# Nanobody substitutions against a bacterial helix-turn-helix protein

The target is a bacterial HTH cro/C1-type domain-containing protein, or possibly one domain of it.

Target sequence: MRTANEIVSKLKEHQPSTPSKWRENAEWRMANKPWLRYSQRIAMMMLDRMEELHMSQKQLAELMGCSQQYVSKVLKGQENLSLETLSKIERCLNLQIISEPVMV

Starting nanobody: QWQLVESGGGLVQAGGSLRLSCTASGFTVSDNMLGWYRQTAGNEREWVAFIMDSGRTAYADSVKGRFTISRDNAKNTVYLQMNSLKPEDTAVYYCAAAVTTGGRRGEYWGQGTPVTVSS

Here is the predicted structure of the unmutated complex.
Amino acid sequence: MRTANEIVSKLKEHQPSTPSKWRENAEWRMANKPWLRYSQRIAMMMLDRMEELHMSQKQLAELMGCSQQYVSKVLKGQENLSLETLSKIERCLNLQIISEPVMV
Amino acid sequence: QWQLVESGGGLVQAGGSLRLSCTASGFTVSDNMLGWYRQTAGNEREWVAFIMDSGRTAYADSVKGRFTISRDNAKNTVYLQMNSLKPEDTAVYYCAAAVTTGGRRGEYWGQGTPVTVSS
């Protein structure tokens, strides 16, 4: 009777040479889209603020003047957000995402 | 100094209407996000309606179709028209503004105006 470790080792030996698609896609995205960490952080800030307000994605879309589908896309944390979109997010949710310049 | 002053609250029977006013001083309502919140005894404040500088609006589900937020830029005033009022709309209503000056962000609140809806 094989142990779980023996079964896992045997499956890895017989897998194609590529890593699992979910892990490879994540690694590829971070290497090719370094801005994704900002998009993910912004999406988390939006979700936290929307939860605090009990605001739906449809209601946020109405304030932003965009589709609910676009809000959903932004909240997945994978969009390359324009400065215009960031400004709308900040204003609609009263968030500070972009720090003030240090101009002393 | 930046201030928000609410008015228009009172006692009204269910099914009735009230219009709340919020007059700003120290900043321009058309350049900022303003909104209304309400608070019932023993509960957290909840948002009711927002109006953006663009004029776009959004409403909480509990008031959508009954309440309308609007503004009069010449009077630097934001309104909340409340129709088809229900006893559960009884609360203290607060005007709030999210104001940005010089890249800094502020949040300002009025002192509140009580609304009581009797059955």
């Amino acid at each position: 009777m094989r142990t779980a470790n023996e079964i896992v080792s045997k499956l890895k030996e017989h897998q194609p040479s590529t890593p699992s698609k979910w892990r490879e896609n994540a690694e590829w995205r971070m290497a090719n889209k370094p801005w994704l960490r900002y998009s993910q952080r912004i999406a988390m800030m939006m979700l936290d603020r929307m939860e605090e307000l009990h605001m739906s994605q449809k209601q946020l879309a109405e304030l932003m003047g965009c589709s609910q589908q676009y809000v959903s896309k932004v909240l997945k944390g994978q969009e390359n957000l324009s400065l215009e979109t960031l400004s709308k997010i900040e204003r609609c949710l009263n968030l500070q995402i972009i720090s003030e310049p240090v101009m002393v | 100094q930046w201030q928000l002053v609410e008015s228009g609250g009172g006692l009204v029977q269910a099914g009735g209407s009230l219009r709340l006013s919020c007059t700003a001083s120290g900043f321009t309502v058309s350049d900022n996000m303003l909104g209304w919140y309400r608070q019932t005894a023993g509960n957290e404040r909840e948002w009711v309606a927002f109006i953006m500088d663009s004029g776009r609006t959004a409403y909480a589900d509990s008031v959508k179709g009954r309440f309308t937020i609007s503004r009069d830029n010449a009077k630097n005033t934001v309104y909340l028209q409340m129709n088809s009022l229900k006893p559960e709309d009884t609360a203290v209503y607060y005007c709030a503004a999210a104001v940005t000056t010089g890249g800094r962000r502020g949040e300002y609140w009025g002192q509140g105006t009580p609304v009581t809806v009797s059955s």

The site spans two stretches of helix and loop on the target. One offers hydrophobic Leu53, Met55 and Leu63 beside Gln59 and Glu62; the other runs from helical Glu90, Arg91 and Cys92 into a loop bearing Asn94, Leu95 and Gln96.

All structures here are computed, and every verdict on binding comes from prediction rather than measurement. Numbering is sequential along each chain, and substitutions are always in the nanobody.

## 1. Positions 52, 53 and 102

The first mutant changes methionine 52 to alanine, aspartate 53 to serine and glycine 102 to arginine. In CDR2, Met52 rests against target Leu63, Arg91 and Cys92, and Asp53 forms a salt bridge with that arginine; Gly102 in CDR3 grazes target Glu100.

The mutant is predicted to bind far worse than the start and cannot be placed reliably. Lost CDR2 packing and charge pairing are plausible causes, though the three effects cannot be separated.

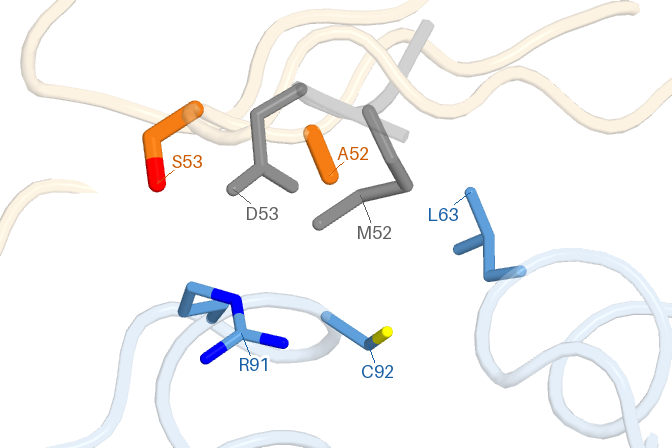
Methionine 52 to alanine and aspartate 53 to serine, with old side chains gray, new ones orange, and target Leu63, Arg91 and Cys92 blue. Each close-up shows one of several predicted models, with close polar atoms joined by dashes; some don't hold up in repeat predictions, and the text doesn't count them.

## 2. Position 107

Glutamate 107 to proline replaces a CDR3 residue that lightly contacts target Arg49 and Asn94. Predicted binding is worse than for the start, and the docking is uncertain. Proline may restrict the loop's backbone unfavorably.

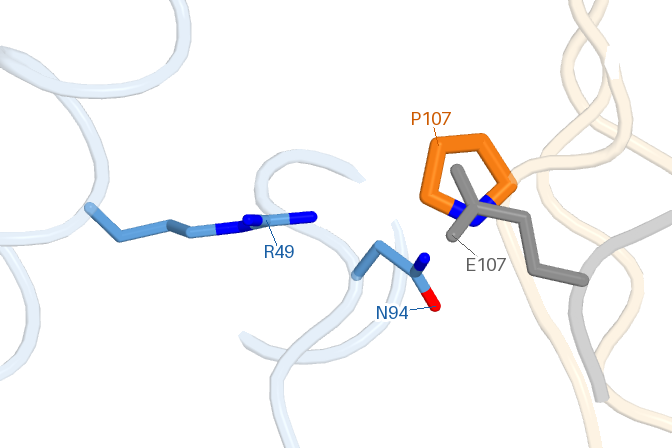
Glutamate 107 to proline, near target Arg49 and Asn94.

## 3. Position 98

Alanine 98 to serine adds a hydroxyl where CDR3 lies against target Asn94. This mutant is predicted to bind better and becomes the running best. Ser98 hydrogen-bonds to that asparagine, and the backbone of nanobody Arg105 gains a bond to target Gln96. A small polar group seems to suit the neighboring amide here.

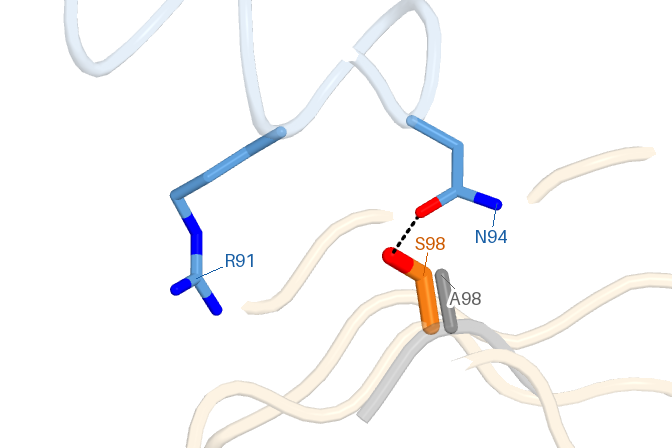
Alanine 98 to serine, with target Arg91 and Asn94.

## 4. Position 105

Arginine 105 to lysine keeps a positive charge in CDR3. The arginine lies along target Glu90, Asn94 and the like-charged Arg91, with its backbone bonded to target Gln96. Modelled binding is far worse than for the running best, with no dependable arrangement of the partners. Charge alone apparently cannot replace arginine's contribution.

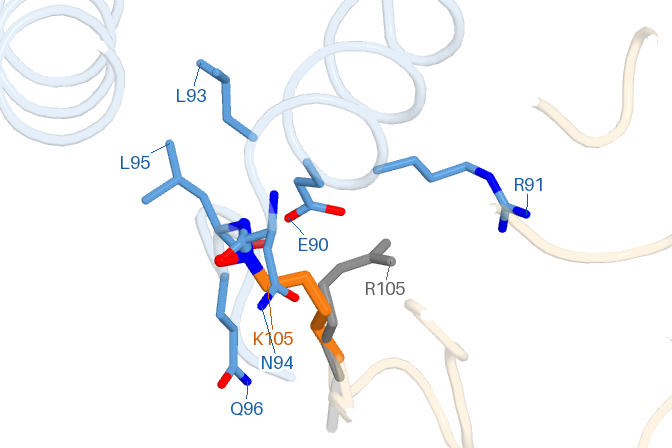
Arginine 105 to lysine, beside target Glu90, Arg91, Asn94 and Gln96.

## 5. Position 105

Arginine 105 to histidine puts a shorter, mostly neutral ring in place of the same contacts. The prediction is far worse binding, and the geometry is unresolved. In this background, the loop may depend on the way arginine packs.

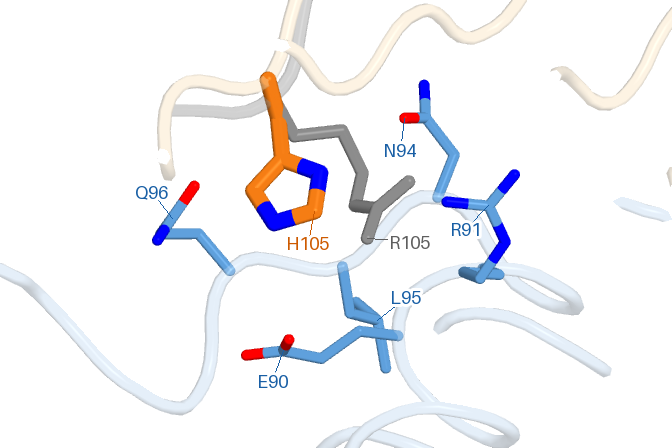
Arginine 105 to histidine, overlaid on the earlier design's pose near target Glu90, Arg91 and Asn94.

## 6. Positions 33, 58 and 105

This mutant combines methionine 33 to asparagine, alanine 58 to phenylalanine and arginine 105 to isoleucine. Met33 in CDR1 touches target Cys92, Ala58 in CDR2 touches target Leu63, and Arg105 sits as before.

It is predicted to bind far worse, and no trustworthy complex emerges. Crowding at 58 or lost packing at either other position could be responsible.

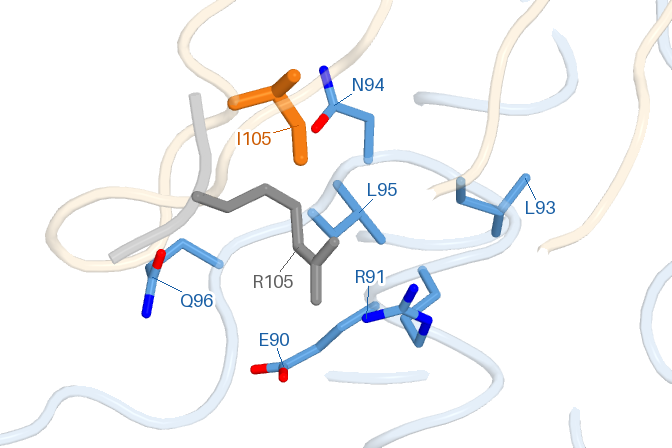
Arginine 105 to isoleucine, superposed on the earlier design's pose by target Glu90, Arg91 and Asn94.

## 7. Position 33

Methionine 33 to aspartate swaps the flexible side chain against target Cys92 for a short acid. Binding is expected to be far worse, with the nanobody's placement in doubt. That cysteine lies near a helix end, where exposed backbone carbonyls would probably disfavor a carboxylate.

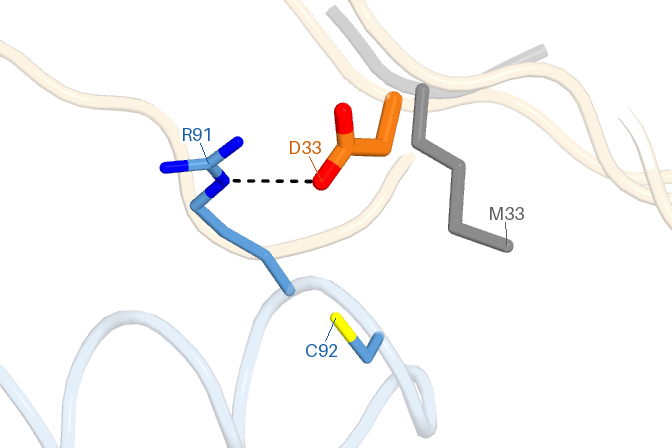
Methionine 33 to aspartate, with target Arg91 and Cys92.

## 8. Positions 100, 104 and 107

CDR3 takes threonine 100 to glutamine, arginine 104 to glutamine and glutamate 107 to aspartate. Thr100 has no consistent partner, Arg104 brushes target Gln96 and Val102, and Glu107 now hydrogen-bonds to target Asn94.

Computed binding is far worse, without a convincing fit. The shorter acid might fall short of the asparagine, but that substitution is not tested alone.

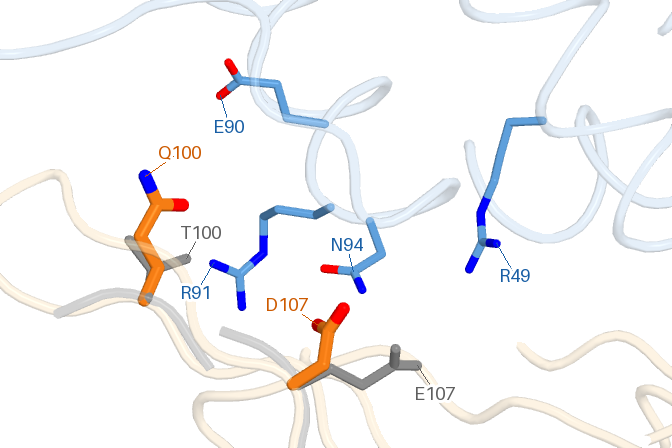
Glutamate 107 to aspartate and threonine 100 to glutamine, laid onto the earlier design's pose with target Arg49, Glu90, Arg91 and Asn94.

## 9. Positions 59, 98 and 105

Here the substitutions are tyrosine 59 to glutamine, serine 98 to glutamine and arginine 105 to tyrosine. Tyr59 in CDR2 bonds through its backbone to target Gln59, while Ser98 and Arg105 both meet target Asn94.

The mutant is predicted to bind far worse, and its contacts cannot be read reliably. Altering two neighbors of the same asparagine may spoil the fit of CDR3.

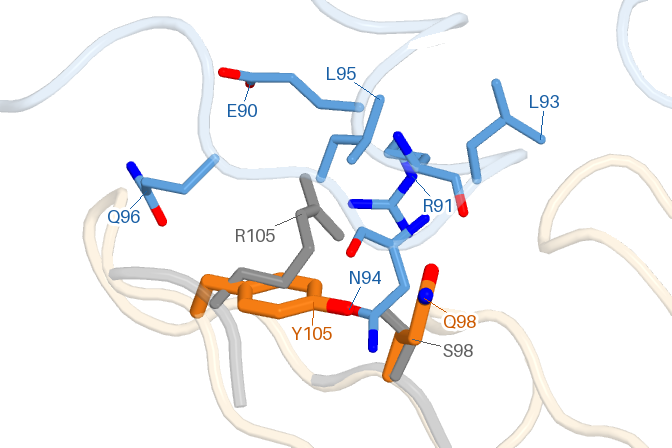
Arginine 105 to tyrosine and serine 98 to glutamine, overlaid on the earlier design's pose near target Glu90, Arg91, Asn94 and Gln96.

## 10. Position 31

Aspartate 31 to glycine strips the side chain from a CDR1 residue whose backbone bonds to target Arg91. Predicted binding gets worse. Gly31 makes no persistent contact, perhaps because added flexibility lets the backbone drift.

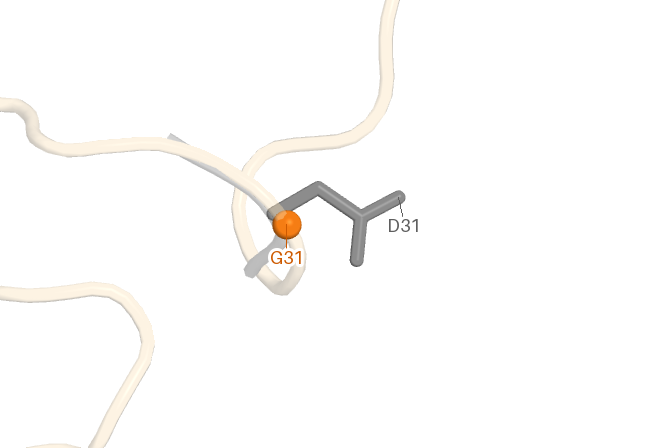
Aspartate 31 to glycine, with no target residue close enough to draw.

## 11. Positions 32, 53 and 59

Asparagine 32 to valine comes with aspartate 53 to glutamate and tyrosine 59 to arginine. Asn32 has no regular contact, Asp53 pairs with target Arg91, and the Tyr59 backbone bonds to target Gln59.

The combination is modelled as binding far worse, in no settled orientation. A longer acid could misalign the salt bridge, although either companion may matter as much.

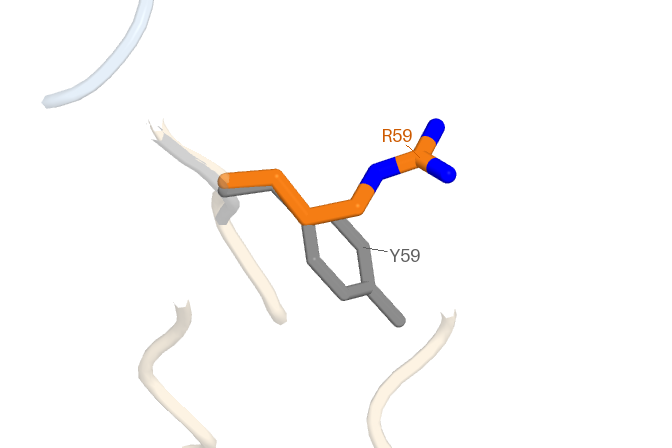
Tyrosine 59 to arginine, with no target residue within drawing range.

## 12. Position 33

Methionine 33 to arginine puts a long, positive side chain at the contact with target Cys92. This mutant is predicted to bind far better and takes over as the running best, retaining Ser98.

Arg33 hydrogen-bonds to the cysteine's backbone. A donor long enough to reach a carbonyl near the helix end probably suits this spot, which would also explain aspartate's poor showing.

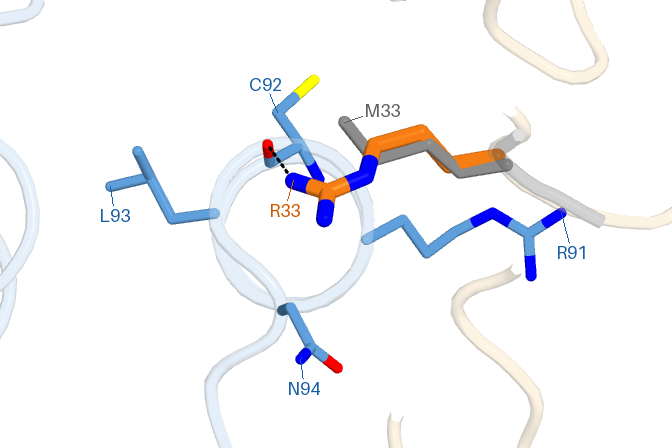
Methionine 33 to arginine, beside target Arg91, Cys92, Leu93 and Asn94.

## 13. Positions 29, 56 and 100

This mutant changes valine 29 to phenylalanine, arginine 56 to asparagine and threonine 100 to tyrosine. Arg56 in CDR2 lies against target Leu63 and Gly65; Val29 in CDR1 and Thr100 lack stable contacts. Predicted binding is better, so all three join the running best.

Asn56 touches target Leu63 and bonds to its backbone, Tyr100 skims target Gln96 and Glu100, and Phe29 finds no lasting partner. Target Asn94 gains a bond from the nanobody's Gly106 backbone and loses the one from Ser98, while Arg105 no longer holds its charge close to target Arg91. Any of these shifts could help, and no single substitution can take the credit.

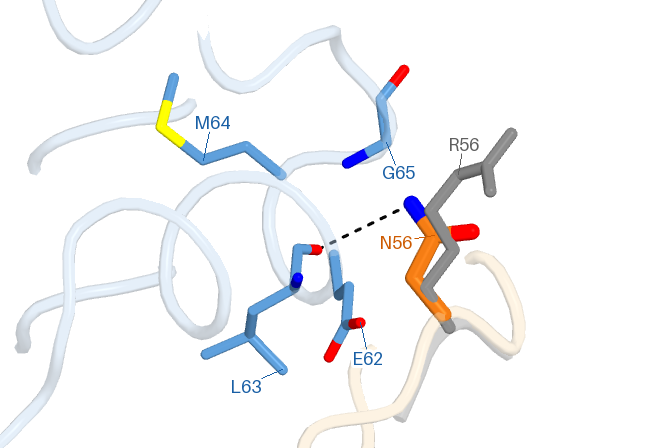
Arginine 56 to asparagine, with target Glu62, Leu63, Met64 and Gly65.

## 14. Positions 31, 33 and 50

Aspartate 31 to threonine accompanies arginine 33 to lysine and phenylalanine 50 to glycine. Asp31 now only grazes target Arg91, Arg33 bonds to target Cys92, and Phe50 in CDR2 covers target Leu53, Met55 and Leu63.

The prediction is far worse binding. Thr31 and Lys33 preserve their predecessors' contacts, but Gly50 scarcely reaches target Leu63. Nanobody Trp47 loses its hydrogen bond to target Leu53, and Gly103 and Arg105 lose theirs to target Gln96. A cavity left by the ring is a likely, though unisolated, cause.

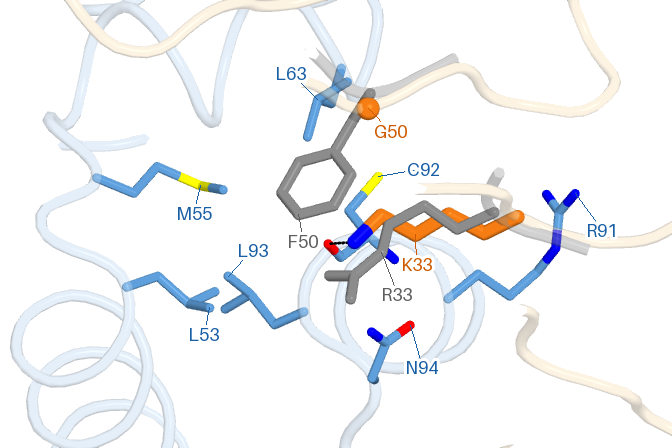
Arginine 33 to lysine and phenylalanine 50 to glycine, with target Leu53, Met55, Leu63 and Cys92.

## 15. Position 51

Isoleucine 51 to leucine alters a CDR2 residue in marginal contact with target Leu63. Predicted binding is essentially unchanged, and Ile51 stays. Leucine makes the same faint contact, suggesting that the branching matters little.

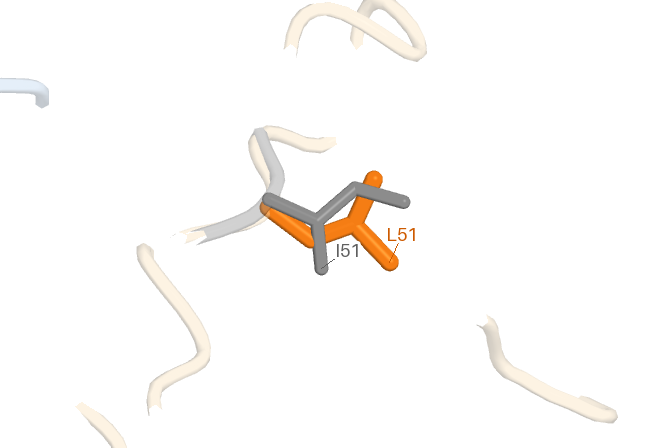
Isoleucine 51 to leucine, with no target residue near enough to show.

## 16. Positions 31, 51 and 53

Aspartate 31 to asparagine and isoleucine 51 to leucine, both at light contacts, join aspartate 53 to alanine at the salt bridge with target Arg91. The mutant is expected to bind far worse and yields no credible docking. Since Leu51 alone is tolerated, suspicion falls on the lost acids, especially Asp53.

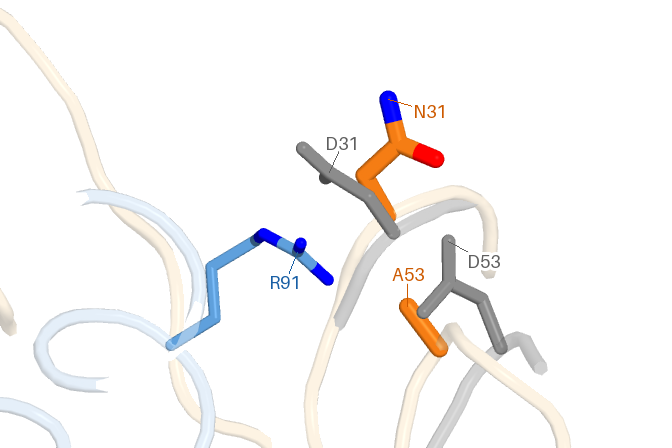
Aspartate 53 to alanine and aspartate 31 to asparagine, superposed on the earlier design's pose by target Arg91.

## 17. Position 98

Serine 98 to alanine removes the hydroxyl from a residue that now simply rests against target Asn94. Modelled binding is about the same, and the running best keeps serine. Alanine makes the same contact, so serine's earlier advantage probably depended on the hydrogen bond it has since lost.

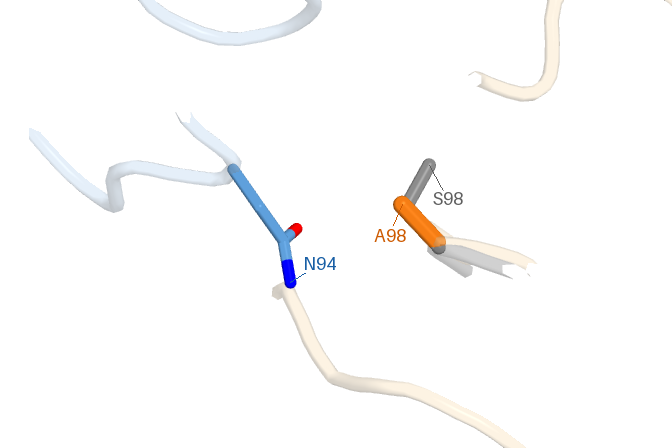
Serine 98 to alanine, next to target Asn94.

## 18. Position 105

Arginine 105 to histidine is now made in the current running best, where arginine contacts target Glu90, Arg91, Asn94 and Leu95 and hydrogen-bonds to target Leu95 and Gln96. The mutant is predicted to bind about as well, and Arg105 is retained.

His105 bonds to target Glu90, lies against Glu90, Leu95 and Gln96, and keeps the backbone bond to Gln96. Nanobody Phe50 and Ser98 lose their packing with target Leu53 and Asn94, respectively. The contrast with mutant 5 suggests that the intervening substitutions make this position more forgiving.

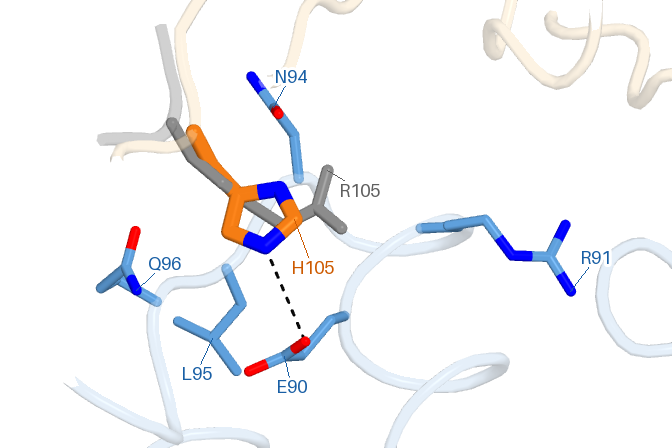
Arginine 105 to histidine, with target Glu90, Arg91, Asn94, Leu95 and Gln96.

## 19. Positions 52, 57 and 98

This mutant carries methionine 52 to tyrosine, threonine 57 to lysine and serine 98 to histidine. Met52 nestles among target Leu63, Arg91 and Cys92, Thr57 brushes target Glu62 and Leu63, and Ser98 touches target Asn94.

Predicted binding is far worse. Tyr52 adds contact with target Lys88, His98 bonds to target Asn94, and Lys57 remains peripheral. However, target Arg91 loses its salt bridge with Asp53 and its packing with Arg105, which also gives up its bond to target Leu95. The bulkier rings may displace more valuable interactions than they add.

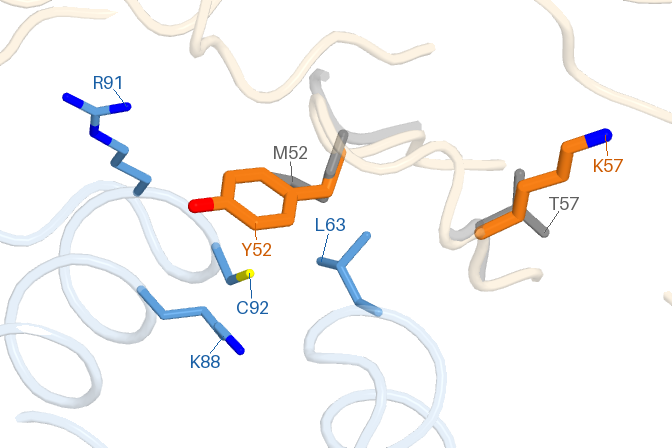
Methionine 52 to tyrosine and threonine 57 to lysine, with target Leu63, Lys88, Arg91 and Cys92.

## What this target wants from a binder

The best design overall is mutant 13, predicted to bind far better than the start. It carries valine 29 to phenylalanine, methionine 33 to arginine, arginine 56 to asparagine, alanine 98 to serine and threonine 100 to tyrosine, and its interface is modelled with confidence.

Final sequence: QWQLVESGGGLVQAGGSLRLSCTASGFTFSDNRLGWYRQTAGNEREWVAFIMDSGNTAYADSVKGRFTISRDNAKNTVYLQMNSLKPEDTAVYYCAASVYTGGRRGEYWGQGTPVTVSS

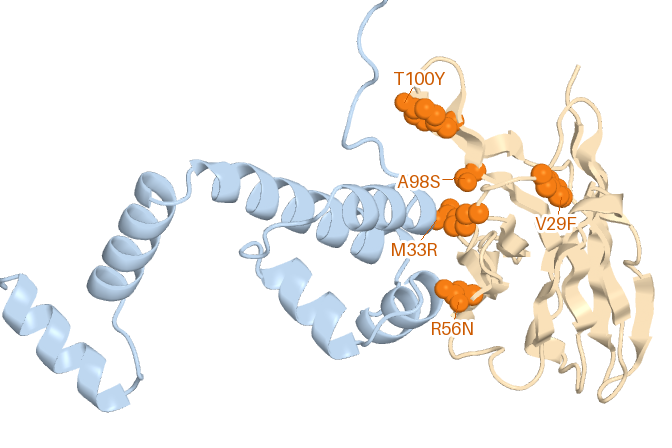
The final complex, with the target pale blue, the nanobody pale orange and side chains that differ from the start as orange spheres.

The predictions favor hydrophobic cover for target Leu53, Met55 and Leu63, supplied by nanobody Trp47, Phe50, Met52 and a small Ala58. Around this patch, Asp53 and Lys64 pair with target Arg91 and Glu62, while Asn56 bonds to target Leu63, and Tyr59 and Asp61 to target Gln59. The clearest single preference is a long, positive donor at 33, with arginine reaching the backbone of target Cys92.

In CDR3, they favor a small residue at 98 and a loop that offers backbone hydrogen bonds from positions 103, 105 and 106 to target Asn94 and Gln96. Arginine is the safest choice at 105, with histidine matching it only in the later background.

The predictions argue against aspartate at 33, glycine at 31, lysine at 105 and proline at 107. With less certainty, because the evidence comes from combined substitutions, they also discourage removing the Phe50 ring, resizing Met52 or disturbing the Asp53 salt bridge.